An arginine projecting from a helix, flanked by a proline, a leucine and a threonine, marked the site studied here. The target was an isochorismatase-like domain-containing protein from Pseudomonadota, and the binder was a 123-residue nanobody. All structures and binding effects were computed estimates, and none was tested by experiment.

Target sequence: MNAPADYIRAYMTERPIDLSRAALVMIDMQYATGSRQGALARKLQAEGSRVADYRFARIEQQVLPNTLRLRTHFSQLGRPVLHVTIGAAHADALDAPLHMRRLFTEFRNFVGSREHEILDELKPLPGEHVLRKTTIGAFASTNIDSLLRALGCEQLYLTGVSTNMCVETTAREAADRGYGVTLVEDACGTTHEDLHQVTMRNFQRLFGRVRSCDEALAELQSAVA

Starting nanobody sequence: QVQLVETGGGLVQAGGSLRLSCVASGGNLQIILAGWFRQAPGKERDFVAGIYVPVGSTYYQDSVKGRFTISRDNAKNTVYLQMNSLKPEDTAVYYCKAFALGRRDLSKHEFVWGRGTLVTVSS

Predicted starting complex, target first:
Amino acid sequence: MNAPADYIRAYMTERPIDLSRAALVMIDMQYATGSRQGALARKLQAEGSRVADYRFARIEQQVLPNTLRLRTHFSQLGRPVLHVTIGAAHADALDAPLHMRRLFTEFRNFVGSREHEILDELKPLPGEHVLRKTTIGAFASTNIDSLLRALGCEQLYLTGVSTNMCVETTAREAADRGYGVTLVEDACGTTHEDLHQVTMRNFQRLFGRVRSCDEALAELQSAVA
Amino acid sequence: QVQLVETGGGLVQAGGSLRLSCVASGGNLQIILAGWFRQAPGKERDFVAGIYVPVGSTYYQDSVKGRFTISRDNAKNTVYLQMNSLKPEDTAVYYCKAFALGRRDLSKHEFVWGRGTLVTVSS
């Protein structure tokens, strides 16, 4: 869905692309959240449920390949790459907010579990950063803000899952902290297309930018020239 | 378009070694990520080892660390899996998977699988 022209967007100040201040942030690309092999996905399949079919197809066909394209570009240019994971420190999930605890305990998403691991295609490279959150937004439960400041990063490109949950919340938190935020729309995914499109439409009002992976790569290449 | 062909499978005694090869051919695409997966009878495909080709960074599933080594030969467009100290539970069909990206046209990208090669480890 293309967002119609928005009368207030014209008043948002946009900053020029500055590759020297750019970072890639990949959200929740883990077995628990992004794989048909994850425990919740297996439970849904065993129950005959198709509620997550669109989600996993989008991850496999768009989110994962496009995130790999972006990670490759940022890595080759020597720019920071951050992995954000969601999960508990231990099996009892006592470090998580109360409303998150059953999800982590029921599906065993904690440090050291297979569920918590980042997808094999996106395993962190040497020098990439990994931050574990227990909250929907990354800023509420990680040191991501202080890390990004220390790295001199002011412009963020976000990918991952779920578009209208962890990606959206993190992106809005970052925008409100003064980061220039770009959502890479075909590198983000959730359970329904309309939920995805609403996030993108709302985000580009006053929070930041929405770009396809092709558009993001093209403008990053032009900024180098 | 990239095509992958695995070779080197076969029957080996427990404690023995095999080297698998995955030869990539075709296309105007650069291999960015390559990996080995295995599928035992009645099981799902499971990750074994991976390599990020531009830098040479490797990673392994815990059950094979110290026994298996993934490597590359860029001149031959080949990725290897050296499997030492083989155990009967390593018996599976081994598949090569790659992610390739256009060298000039960054919109060109694909995942590709090989056809697999059988490894049987007898006790």

Residues were numbered sequentially along each chain, without an antibody numbering scheme. In the starting model, the nanobody's CDR3 lay across that arginine, target R69, while CDR2 faced the loop spanning target D120 to L125. Each trial changed the reference, meaning the best design so far, and was compared with it.

## Trial 1: I32L/Y59D

Binder I32, in CDR1, rested against target T72. Y59, in CDR2, hydrogen-bonded to the backbone of target D120 and lay against K123. With I32L/Y59D, the modelled complex seemed far more loosely bound, and the starting design remained the reference.

L32 still touched T72, although binder L101 no longer did. D59 formed a salt bridge with K123 but brought its negative charge close to D120. That repulsion and the loss of the tyrosine's contacts plausibly outweighed the bridge, though neither change was tested alone.

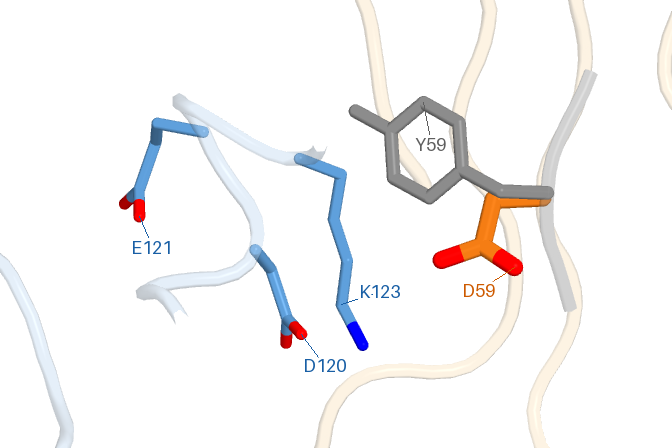
Y59D near target D120, E121 and K123, with the old side chain in gray, the new one in orange and target residues in blue. Throughout, dashed lines are the polar contacts of just the one model drawn; a bond that most other predictions lack is treated as absent in the text.

## Trial 2: Q30R

Binder Q30, in CDR1, had no consistent contact with the target. Introducing Q30R gave tighter predicted binding, and the variant became the reference.

R30 hydrogen-bonded to target Q76, and binder R104 gained a backbone hydrogen bond to target Q221. The longer arginine probably reached a polar partner that glutamine could not.

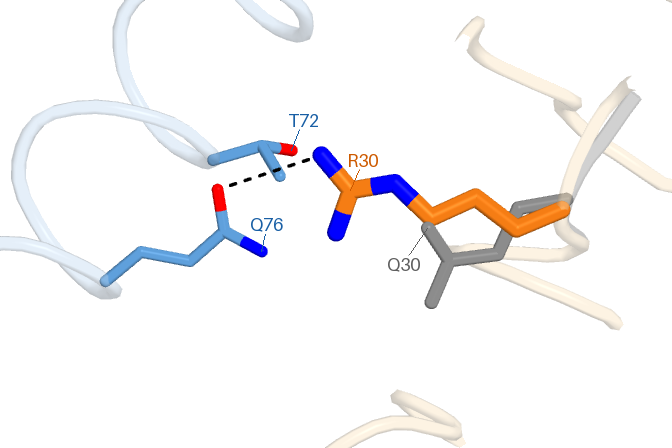
Q30R near target T72 and Q76.

## Trial 3: L101K

Binder L101, in CDR3, nestled against target R69 and T72. With L101K in place, predicted binding fell sharply, and the change was dropped.

The variant could not be placed reliably on the target, so its contacts were unknown. Lysine would have removed a branched hydrophobic side chain and put a positive charge beside R69, and either could have been costly.

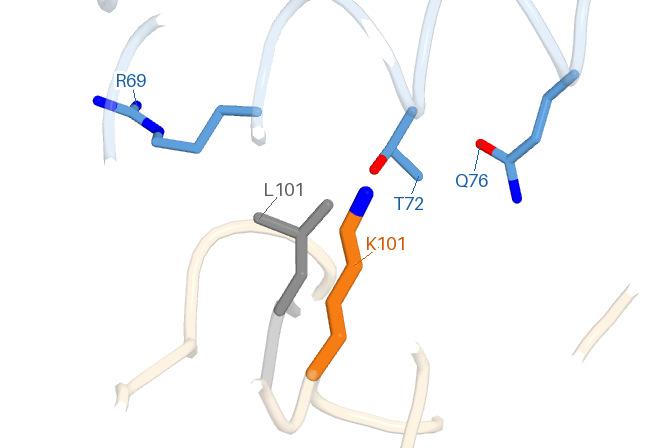
L101K, laid onto the earlier design's pose, with target R69, T72 and Q76.

## Trial 4: K97R/L106I

In CDR3, binder K97 formed a salt bridge with target E121. L106 made a backbone hydrogen bond to target R69 and contacted H73, L217 and Q221. Once K97R/L106I was introduced, the nanobody was predicted to bind more loosely, and the reference was kept.

The binder sat in a different pose, with R97 lacking a stable partner and I106 touching target L125. Both changes preserved chemical class, so side-chain shape probably mattered, but their effects could not be separated.

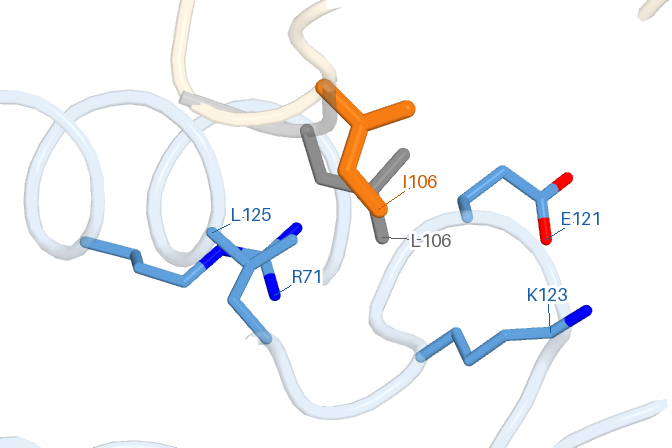
L106I, with the old binder laid onto the new pose, near target R71, E121, K123 and L125.

## Trial 5: R30Q/R104S

Binder R30 hydrogen-bonded to target Q76, and R104, in CDR3, had a backbone hydrogen bond to target Q221. Here R30Q/R104S lowered predicted binding, and neither change was retained.

Q30 and S104 both lacked persistent contacts, while binder Y52 gained a hydrogen bond to target T72. Undoing Q30R could have accounted for the decline, which left the contribution of R104S uncertain.

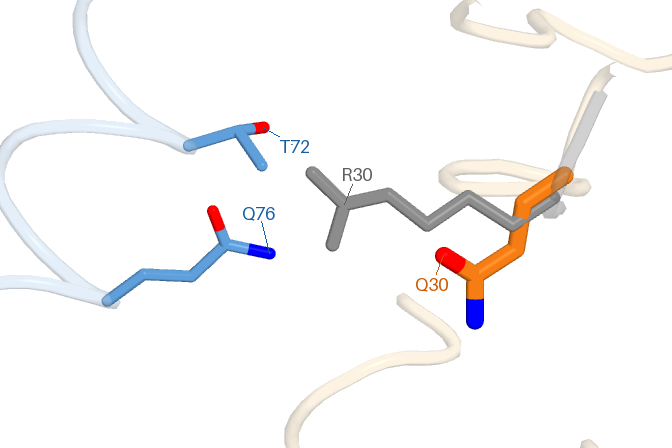
R30Q near target T72 and Q76.

## Trial 6: H109Y

Binder H109, in CDR3, leaned on target R69. H109Y, when placed in the reference, shifted predicted binding favorably and was carried forward.

Y109 touched target P65 as well as R69, while binder F99 lost its contact with R69. Aromatic rings pack well against both proline and arginine, and the larger ring probably covered more of this helix face.

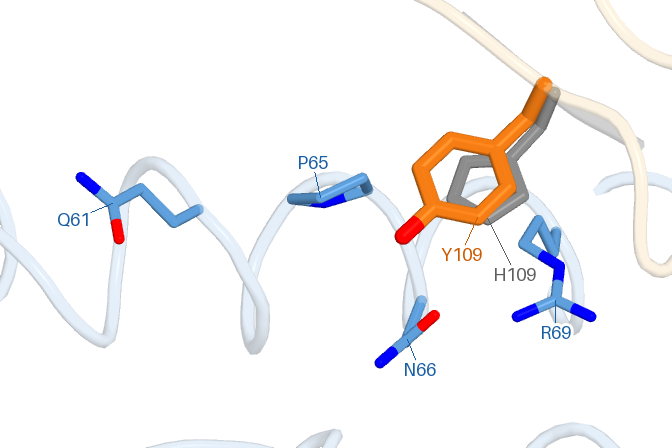
H109Y near target Q61, P65, N66 and R69.

## Trial 7: F99W

Binder F99, in CDR3, lay against target P65 and L68. With F99W, the predicted complex seemed much more loosely bound, so phenylalanine stayed.

W99 contacted L68 and R69 but not P65, and binder L101 lost contact with R69. The bulkier indole may have fitted poorly and disturbed the neighboring leucine.

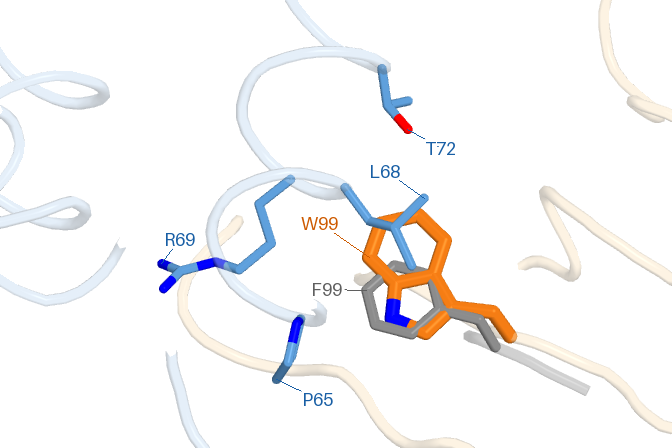
F99W near target P65, L68, R69 and T72.

## Trial 8: F111Y

Binder F111, near the end of CDR3, covered target L64, P65 and L68. Introducing F111Y gave looser predicted binding, and the reference was unchanged.

Y111 kept P65 and L68 but lost L64. The added hydroxyl gained no hydrogen bond to the target and probably suited this nonpolar patch poorly.

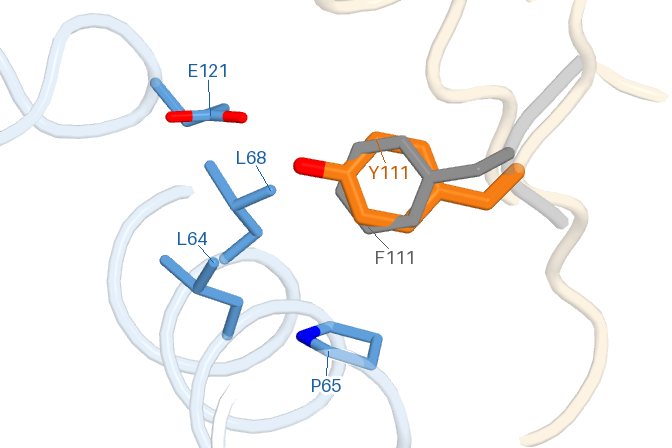
F111Y near target L64, P65, L68 and E121.

## Trial 9: L101N

Binder L101 still sat against target R69 and T72. With L101N in place, predicted binding fell steeply, and leucine was retained.

As with lysine, no dependable pose emerged. Because asparagine is neutral, charge repulsion could not explain both results. The likelier common cause was the loss of hydrophobic packing against the arginine's aliphatic stem and the threonine's methyl group.

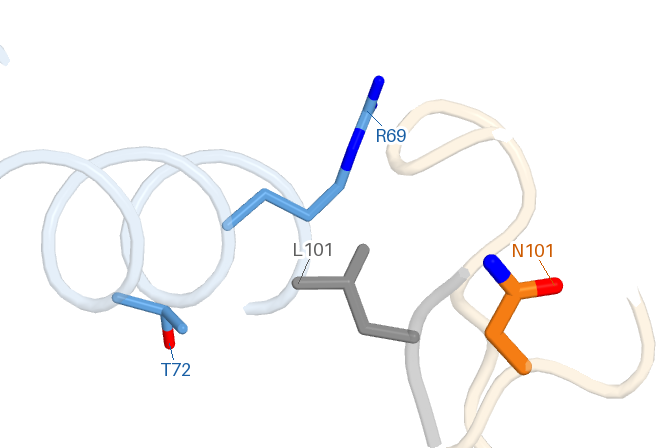
L101N near target R69 and T72.

## Trial 10: Y52K

Binder Y52, in CDR2, rested on target L125. Once Y52K was introduced, the nanobody was predicted to bind far more loosely, and the change was discarded.

The modelled placement was too uncertain to assign contacts. Lysine presumably made a poor substitute for a flat ring against leucine, and its charge may have been unwelcome near target R71 and K123.

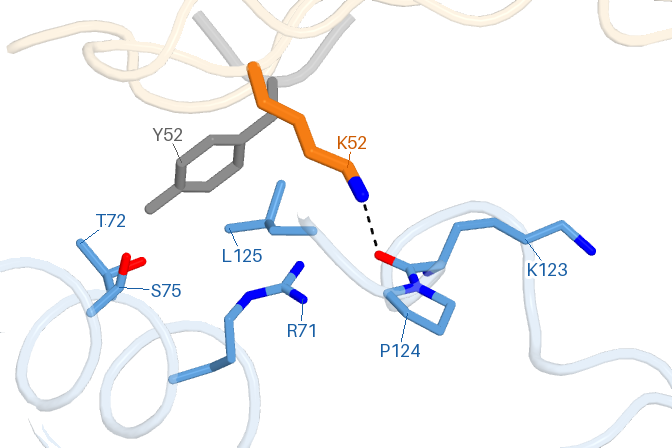
Y52K near target R71, T72, S75, K123, P124 and L125.

## Trial 11: A34V/F111M

Binder A34, in CDR1, had no regular target contact, while F111 touched target L64, P65 and L68. Here A34V/F111M raised predicted binding, and both changes entered the reference.

V34 also made no lasting contact, and M111 touched P65 and L68. Binder F99 traded target P65 for R69, and Y59 lost its hydrogen bond to the D120 backbone. These contacts did not explain the gain, and neither change could be credited alone. M111 lost L64 just as Y111 had, so that loss was not by itself decisive.

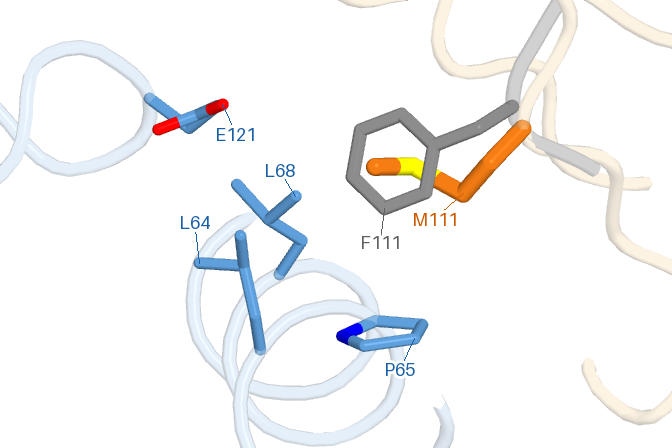
F111M near target L64, P65, L68 and E121.

## Trial 12: Y109F/M111F

Binder Y109 contacted target P65 and R69, and M111 contacted P65 and L68. Y109F/M111F, when placed in the reference, left predicted binding about where it was and was not adopted.

Both phenylalanines kept their predecessors' partners, and binder F99 switched from R69 back to P65. Unless the changes offset each other, neither the hydroxyl at 109 nor methionine at 111 was essential.

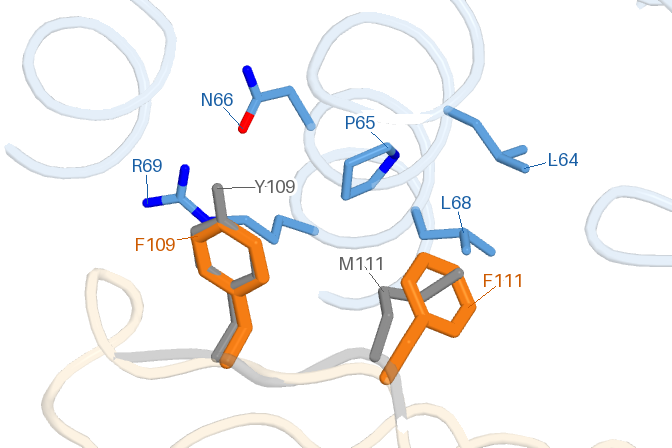
Y109F/M111F near target L64, P65, N66, L68 and R69.

## Trial 13: S107N

Binder S107, in CDR3, only grazed target R69 and D214. With S107N, the modelled complex seemed about as tightly bound as before, and serine was kept.

N107 hydrogen-bonded to R69 and pressed against D214. The new bond may simply have repaid the cost of taking these polar groups away from water.

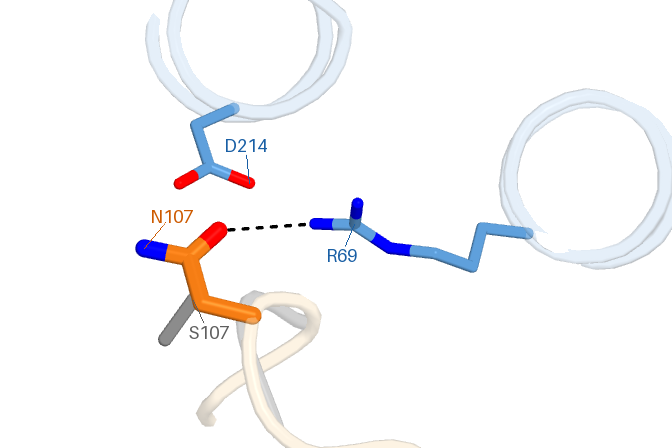
S107N near target R69 and D214.

## Trial 14: L33N

Binder L33, in CDR1, lay against target E121. Introducing L33N gave roughly steady predicted binding, and the reference stood.

N33 hydrogen-bonded to target Q61 and the backbone of E60, but in a different pose. The result therefore did not show that asparagine could replace leucine in the original arrangement.

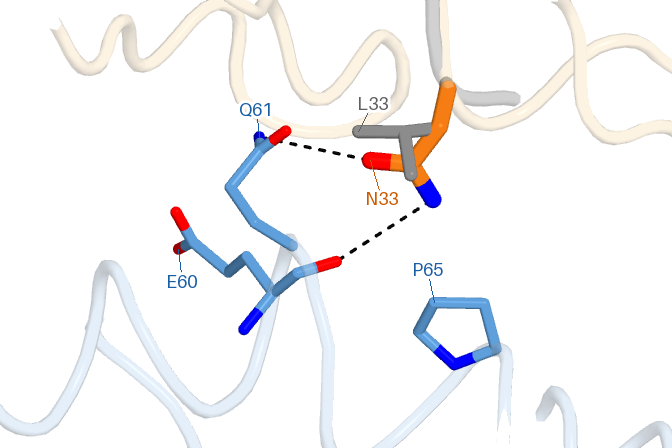
L33N, with the old binder laid onto the new pose, near target E60, Q61 and P65.

## Final design and target preferences

The best design came from trial 11 and carried Q30R/A34V/H109Y/F111M. It was predicted to bind far better than the starting nanobody, and its interface was modelled with confidence.

Final nanobody sequence: QVQLVETGGGLVQAGGSLRLSCVASGGNLRIILVGWFRQAPGKERDFVAGIYVPVGSTYYQDSVKGRFTISRDNAKNTVYLQMNSLKPEDTAVYYCKAFALGRRDLSKYEMVWGRGTLVTVSS

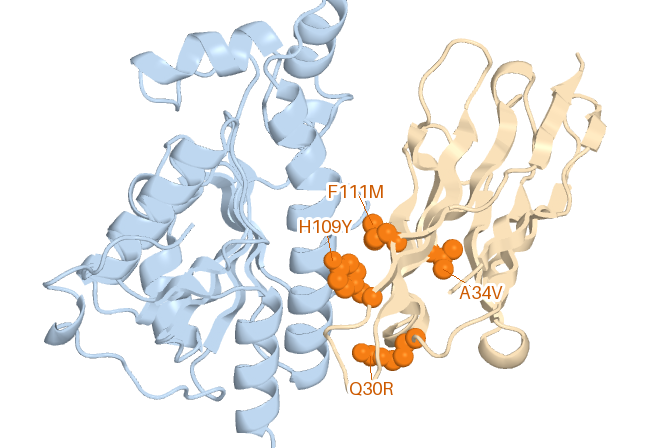
The final complex, with the target in pale blue, the binder in pale orange and side chains that differ from the start as orange spheres.

The predictions favored close hydrophobic and aromatic coverage of the target helix bearing P65, L68, R69 and T72. On the binder, this meant phenylalanine at 99, leucine at 101, a six-membered aromatic ring at 109, and methionine or phenylalanine at 111. Along the target loop, they favored Y52 against L125 and, on evidence from paired changes, Y59 beside K123 and K97 bridging to E121. The same caveat applied to binder L106 against target H73, L217 and Q221. Arginine was preferred at binder position 30, although its bond to Q76 was not evident in the final model, and V34 had no established role.

The predictions argued against polar or charged replacements for binder L101, lysine at 52, tryptophan at 99, tyrosine at 111 and probably an acidic residue facing target D120. A new hydrogen bond or salt bridge did not guarantee a predicted gain, and the largest predicted losses all involved replacing a leucine or aromatic side chain that already fitted the target.